# A helical minibinder against a DUF2147 protein

The target is a DUF2147 domain-containing protein from Sphingomonadales. The site lies mostly on its β-strands, around a hairpin with a hydrophobic tip.

Target sequence: MIVKLPSKLSALALAALISTTSPALAAESINGNWKTEEGDAVVKITKCGATVCGRIHKYLVTPPEGVDQKDINNPNKKLRNRTLLGMAILTGFKSDGKIWRGKVYDPKTGKTYRSEVSLNSANSLKMKGCIAFFCQGQNWTRVK

The starting design, a 64-residue helical minibinder: MKEEIESILEEAKHLLKDKSPKERREGKEKVKKKLVEKFGDEIDEKIIKEIVDMSFRKYFGNDQ

Co-folded model of the target and the binder:
Amino acid sequence: MIVKLPSKLSALALAALISTTSPALAAESINGNWKTEEGDAVVKITKCGATVCGRIHKYLVTPPEGVDQKDINNPNKKLRNRTLLGMAILTGFKSDGKIWRGKVYDPKTGKTYRSEVSLNSANSLKMKGCIAFFCQGQNWTRVK
Amino acid sequence: MKEEIESILEEAKHLLKDKSPKERREGKEKVKKKLVEKFGDEIDEKIIKEIVDMSFRKYFGNDQ
């Protein structure tokens, strides 16, 4: 007796479908590679110990001093020779419901702002920089 | 107050969108002065200037 319709495969496929709905994608909601709204860089967001951070992963537009661009606008003179590529510009992010709260460093101005990060969708991220009551947001796009 | 600051910023950015980088920098400084004159008793002057810088950088980028 050979069952030509694999009903057992359908049962295993249902279990496999449950197994293929990866909770890792849901659990890593802001992690990943993100193209900035200006389109000049990709920021990689990862776990950084007890917090989440974002590092300049690569340039899409070459900065003035090339790929070795230094942190020349840093208010601390001793930090100005740091290479921007690989630098953490999103730091200390902790989850607060759907919002991640931390700080953002802008190497173009040397300013650090209070920051909020959240997902607009699976592939769209809102990054806000705030001064007192005033916030400005950017939309970053997930990339591979 | 927030709404008025945002309205002043949006109007200024609209007026400057087709201007040279030099004109944009001069316009930004005028907006700072205007907002400090209008709101400087309620908001620290340094904070006002940083808000203008953040708003203009968002709209025009870093080459102003």

All the structures and changes in binding described here are computed predictions, and none has been observed in an experiment.

The target's hairpin runs from Gly129 to Gln138, turning at Ala132 and Phe133, with Ile131 and Phe134 on either side of the turn. Nearby are its Tyr113, Lys111, Thr109 and Glu37. Helix 1 of the binder meets the two phenylalanines, while helix 3 runs along the hairpin and reaches these neighbours.

## Helix 1 at the hairpin tip

The first mutant is Ile5Leu/Glu6Met. In the starting binder, Ile5 only grazes target Phe133, and Glu6 rests against target Phe134. The predicted outcome for engagement of the target is essentially no change. Leu5 and binder Ile51 now pack against Phe133 and Met6 lies on Phe134, but binder Leu9 loses its contact with that ring. The gains and the loss may cancel, and the starting design is kept.

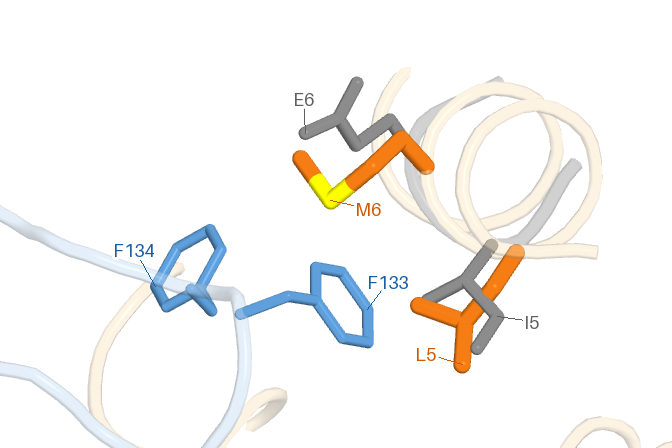
Ile5Leu/Glu6Met beside target Phe133 and Phe134, with the old binder laid onto the new pose, old side chains in gray, new ones in orange and target residues in blue. Dashes in these pictures mark polar contacts in a single prediction; the text counts only contacts that most of the models share.

Lys2Tyr replaces a lysine near the start of helix 1 that leans on target Phe133. Once it is made, the predicted interaction is undermined. The mutant has no reliable pose, so there are no contacts to explain the loss, and Lys2 stays.

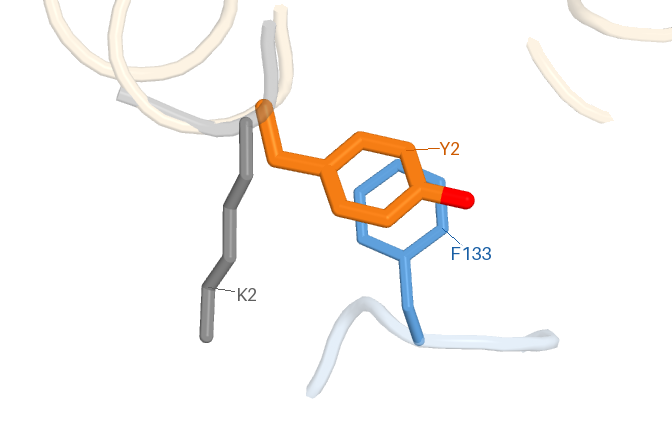
Lys2Tyr near target Phe133, with the mutant laid onto the earlier design's pose.

## Helices 3 and 1 around target Phe134

Met54Ile alters a helix 3 residue that touches target Tyr113, Ile131, Phe134 and Gln136. When you put it into the binder, predicted affinity falls, and the complex can no longer be modelled with confidence. Isoleucine is hydrophobic too, but it is shorter and branches near the backbone, so it probably cannot spread across this patch. The substitution is dropped.

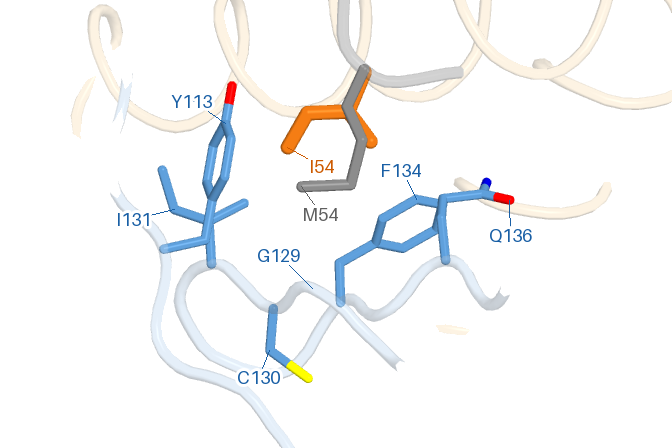
Met54Ile among target Tyr113, Gly129, Cys130, Ile131, Phe134 and Gln136.

Glu6Tyr/Ser55Ala changes one residue in helix 1 and one in helix 3, both lying against target Phe134. With the pair in place, the binder is predicted to outperform the starting design. Tyr6 packs against both target phenylalanines and hydrogen bonds to the backbone of target Cys135. Ala55 keeps the contact with Phe134, and binder Ile51 gains one with Phe133.

Tyrosine plausibly suits this spot because it offers a ring to the aromatic side chains and a hydroxyl to the strand's backbone. Alanine may also help by favouring the helix, and this mutant cannot divide the credit. Both substitutions go forward in what is now the best design so far.

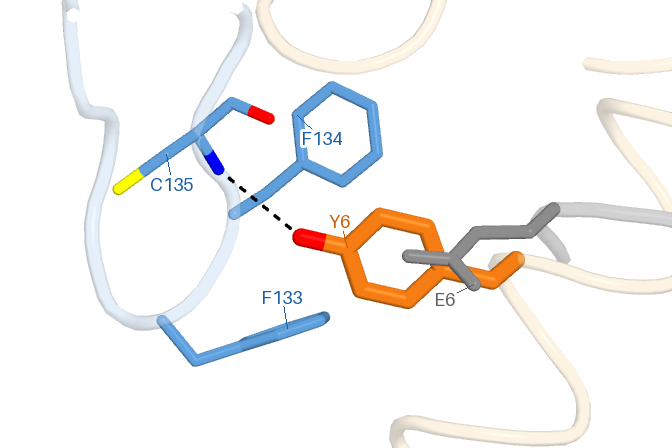
Glu6Tyr with target Phe133, Phe134 and Cys135.

## Helix 2

Lys34Leu swaps a charged side chain for a hydrophobic one at a position with no lasting target contact. If it is applied to the binder, binding is expected to stay flat. Leu34 makes no steady contact either, which is the likely explanation, and the lysine is retained.

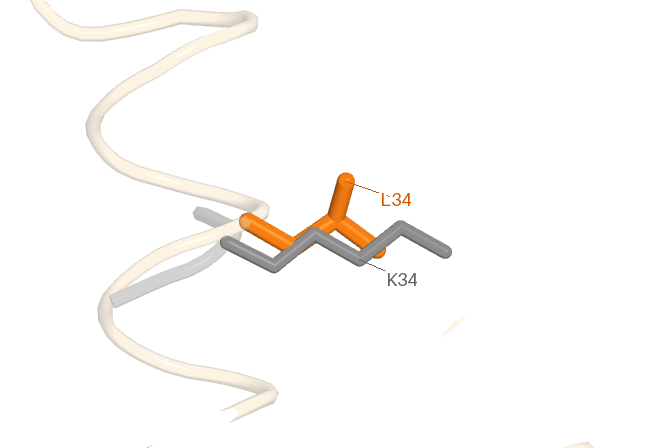
Lys34Leu, with no target residue close enough to be drawn.

## The face against the hairpin

In Leu9Tyr/Ile47Trp, the old leucine sits against target Phe134, while the isoleucine, in helix 3, just brushes target Ile131 and Ala132. The predicted outcome is a large loss relative to the best design so far, with no dependable pose. Two bigger aromatics may crowd the hairpin or disturb the packing of the binder's own helices. Either could be responsible, and neither is kept.

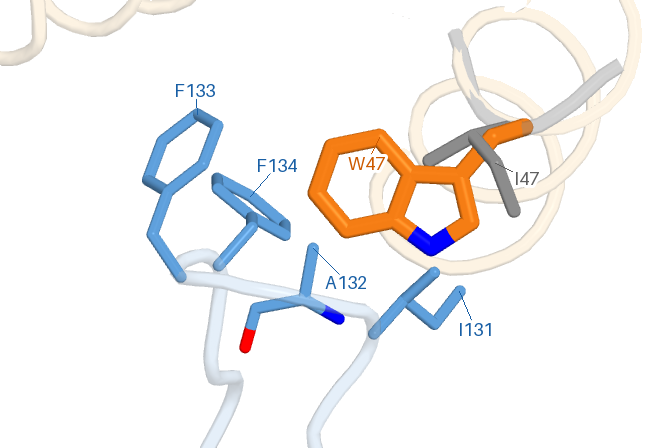
Ile47Trp near target Ile131, Ala132, Phe133 and Phe134, with the mutant laid onto the earlier design's pose.

Ile5Gln/Met54Gln introduces two amides. In the best design so far, Ile5 rests on target Phe133, and Met54 covers target Tyr113, Gly129, Ile131, Phe134 and Gln136. Once both substitutions are made, the modelled interaction is severely undermined, and no convincing complex emerges. Glutamine has roughly methionine's length, so the cost of burying a polar group at 54 is a reasonable suspect, though position 5 may contribute. The pair is discarded.

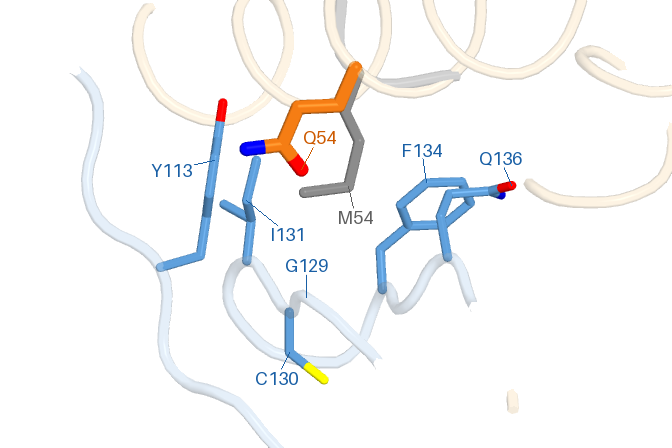
Met54Gln among target Tyr113, Gly129, Ile131, Phe134 and Gln136, with the mutant laid onto the earlier design's pose.

Met54Phe puts a ring where the methionine spans that same patch. When you put it into the binder, predicted affinity rises sharply. Phe54 touches the same target residues as Met54, so the gain presumably lies in how well it fits them. A broad, rigid ring could cover the space over target Gly129, which has no side chain, while meeting the aromatic Tyr113 and Phe134. This mutant becomes the best design so far.

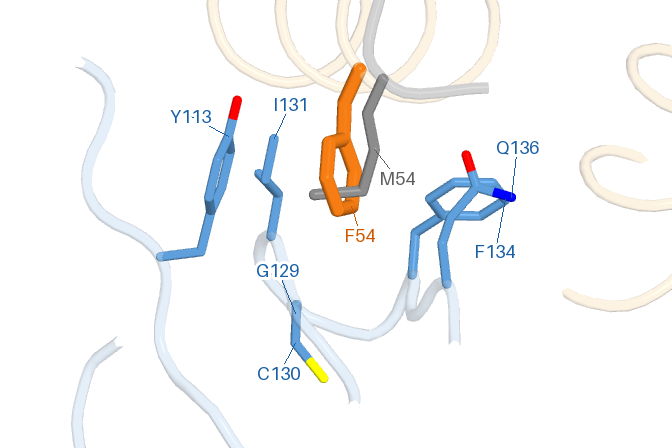
Met54Phe among target Tyr113, Gly129, Cys130, Ile131, Phe134 and Gln136.

## Along helix 3

Tyr59Leu changes a residue near the end of helix 3 that makes only glancing contact with target Gln136. With it in place, the binder is predicted to roughly match the best design so far, although the pose shifts. Leu59 packs against target Asp106, Tyr113 and Met127, and its backbone hydrogen bonds to target Gln138. Binder Phe54 gains a backbone hydrogen bond to target Gln136, binder Lys58 a salt bridge to target Glu38, and binder Phe60 a contact with target Ile89.

In exchange, binder Arg57 loses its hydrogen bond to target Tyr113, and Lys58 lets go of target Gln136 and the Gly137 backbone. One set of contacts seems to have been traded for another of similar worth, and Tyr59 stays.

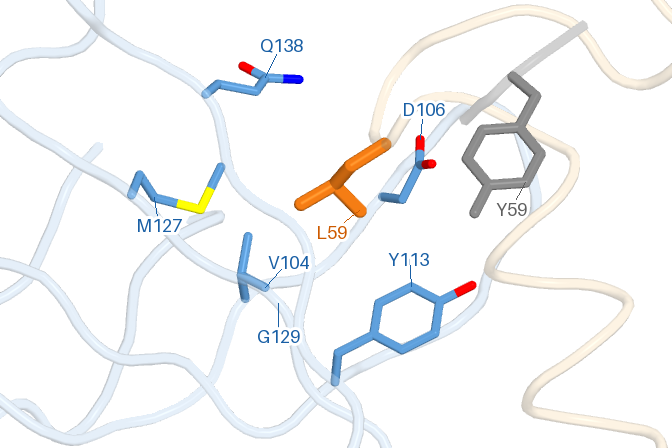
Tyr59Leu near target Asp106, Tyr113, Met127 and Gln138, with the old binder laid onto the new pose.

Phe54Ile replaces the ring lying over target Tyr113, Gly129, Ile131, Phe134 and Gln136. If it is applied to the binder, binding is expected to go down steeply. No trustworthy pose is found, just as when isoleucine replaces methionine here, which again suggests that reach and shape matter beyond hydrophobicity. Phe54 is retained.

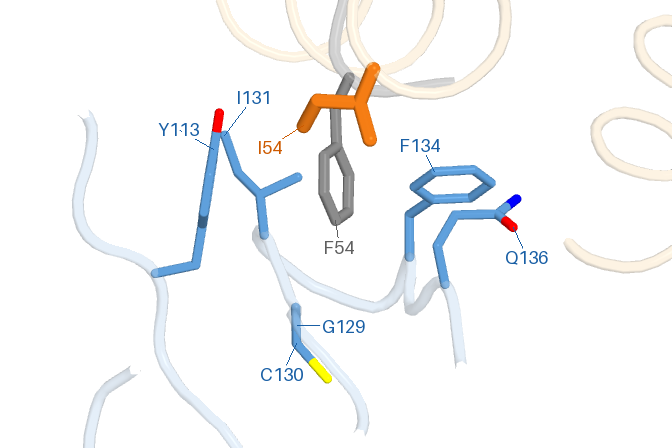
Phe54Ile among target Tyr113, Gly129, Cys130, Ile131, Phe134 and Gln136.

Glu50Arg/Ile51Asn lies one helical turn earlier, where Glu50 touches target Ile131 and Ile51 nestles against target Ile131, Phe133 and Phe134. The predicted outcome for engagement is a large loss, and the binder cannot be placed with confidence. Asparagine probably sits poorly in that hydrophobic cluster, and arginine may be repelled by target Lys111, the salt-bridge partner of Glu50 in the starting design. The two effects cannot be separated, and neither substitution goes forward.

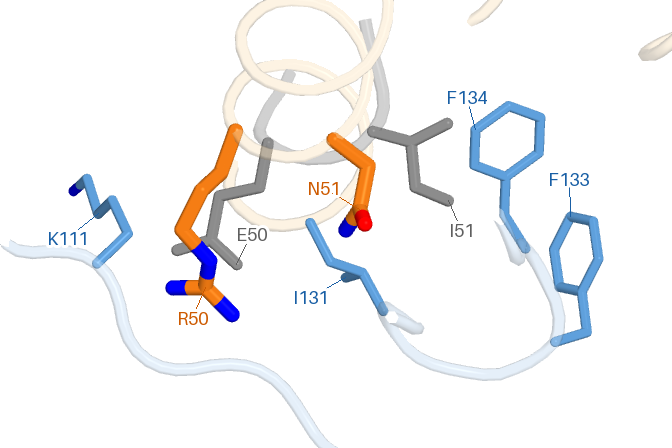
Glu50Arg/Ile51Asn near target Lys111, Ile131, Phe133 and Phe134, with the mutant laid onto the earlier design's pose.

Glu50Trp changes only the glutamate beside target Ile131. Once it is made, the predicted interaction is weakened. Trp50 reaches target Tyr113 as well as Ile131, and the backbone of binder Phe54 hydrogen bonds to target Gln136. Binder Arg57 gives up its hydrogen bond to Tyr113 and forms a salt bridge with target Asp106. The bulky indole may displace the arginine, but the contacts do not clearly account for the loss. Glu50 stays.

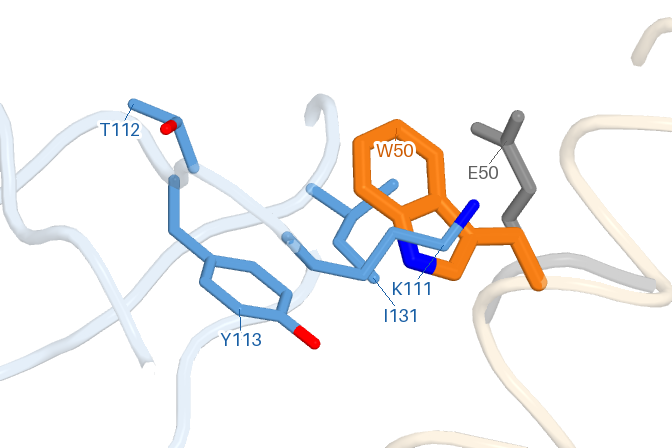
Glu50Trp with target Lys111, Thr112, Tyr113 and Ile131.

Phe54Ile/Ala55Glu alters both the ring that spans target Tyr113 and the hairpin, and the alanine against target Phe134. When you put the pair into the binder, predicted affinity falls a long way, leaving no credible pose. A carboxylate against Phe134 is likely unwelcome, but Phe54Ile already gives a large predicted loss alone, so we learn little about position 55. Both are set aside.

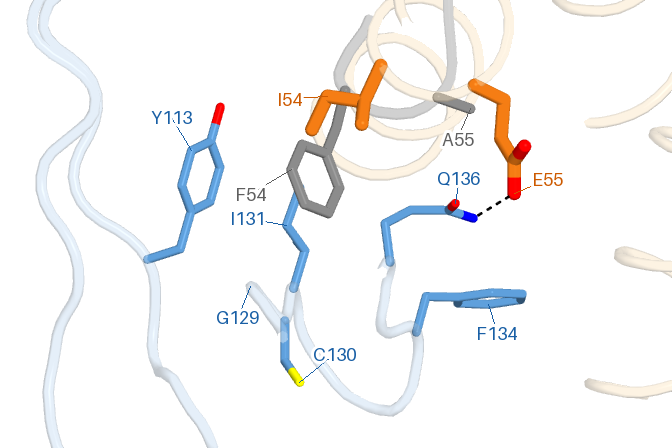
Phe54Ile/Ala55Glu among target Tyr113, Gly129, Cys130, Ile131, Phe134 and Gln136.

## Around target Phe133 and the turn

Ile5Val/Ile47Thr shortens two isoleucines, the first resting on target Phe133 and the second skimming target Ile131 and Ala132. With these in place, the binder is predicted to outperform the best design so far. Val5 still meets Phe133, Thr47 remains at the fringe, and binder Met1 now packs against Phe133 too. Smaller side chains may let the start of the binder settle around that ring, though neither substitution can be credited alone. Both are carried forward.

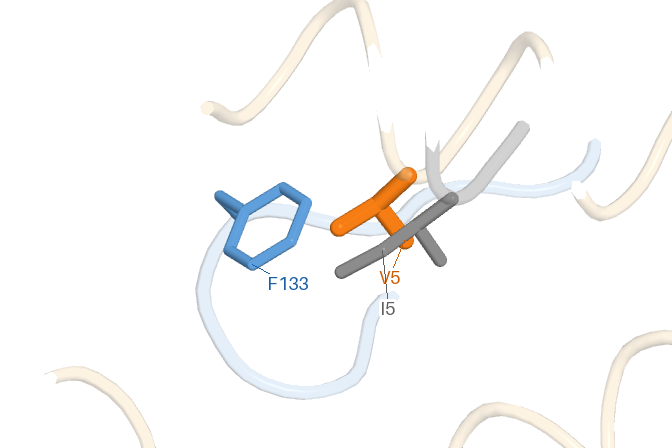
Ile5Val beside target Phe133.

Val5Glu/Leu9Val changes the helix 1 residues that lie on target Phe133 and Phe134, respectively. If it is applied to the binder, binding is expected to go down a great deal. Glu5 and Val9 still touch the same rings, and target Gln136 gains hydrogen bonds from binder Lys13 and the Phe54 backbone. Binder Tyr6, however, loses both its packing against Phe133 and a hydrogen bond it had been making to that residue's backbone. A charge beside the ring, a shorter side chain at 9, or both may unseat the tyrosine. The pair is not kept.

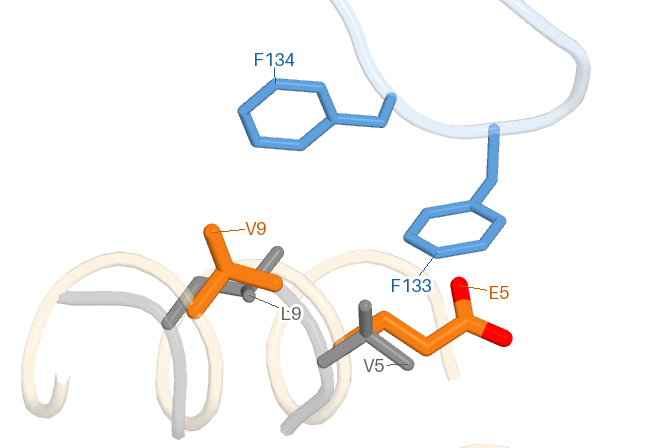
Val5Glu/Leu9Val beside target Phe133 and Phe134.

Tyr6Glu restores the starting residue where the tyrosine contacts both target phenylalanines and hydrogen bonds to the backbones of target Phe133 and Cys135. The predicted outcome for engagement is a loss. Glu6 keeps only the contact with Phe134. Because Ala55 is unchanged, this supports a contribution from the tyrosine itself, probably through both ring and hydroxyl, and Tyr6 stays.

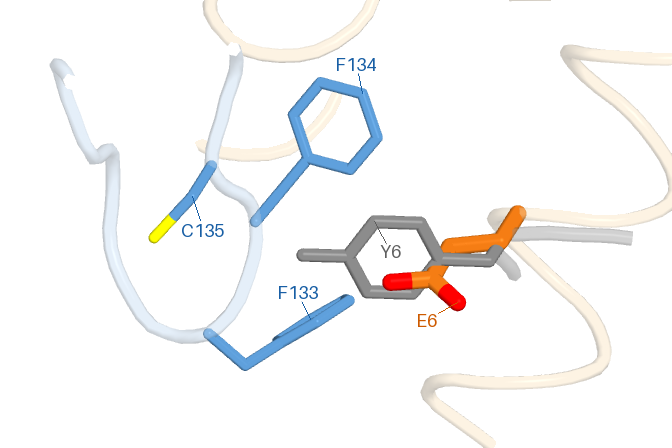
Tyr6Glu with target Phe133, Phe134 and Cys135.

## The whole interface

The best design overall carries Ile5Val/Glu6Tyr/Ile47Thr/Met54Phe/Ser55Ala. It is predicted to bind far better than the starting design, and its interface is modelled with confidence.

Final sequence: MKEEVYSILEEAKHLLKDKSPKERREGKEKVKKKLVEKFGDEIDEKTIKEIVDFAFRKYFGNDQ

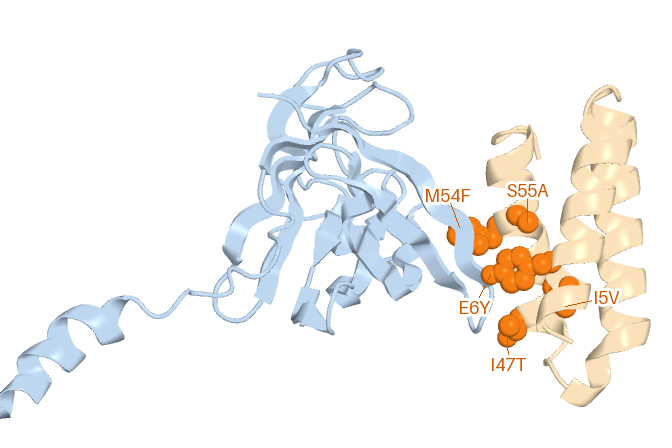
The whole final complex, with the target in pale blue, the binder in pale orange and the side chains that differ from the start as orange spheres.

The predictions favour a binder that surrounds the target's hydrophobic hairpin tip and anchors itself with two aromatics. At binder position 54, phenylalanine is the best of the residues tried for the patch between target Tyr113 and Phe134. At position 6, tyrosine both packs against the target's phenylalanines and hydrogen bonds to the hairpin backbone.

Around these anchors, the favoured design has modest nonpolar side chains in Val5, Leu9, Ile51 and Ala55, with a small Thr47 at the fringe, although the evidence for all of them comes from paired substitutions. Its rim stays polar. Lys2 and Glu50 are retained, Arg57 hydrogen bonds to target Tyr113, and Lys58 engages target Glu37 and the Gly137 backbone.

The predictions argue against isoleucine at binder position 54, glutamate at 6, tyrosine at 2 and tryptophan at 50. They also disfavour enlarging 9 and 47 together, and every pair tried that puts an amide or a charge at 5, 51, 54 or 55. Extra contacts at the rim bring no predicted gain by themselves, so a close fit around the hairpin appears to matter most.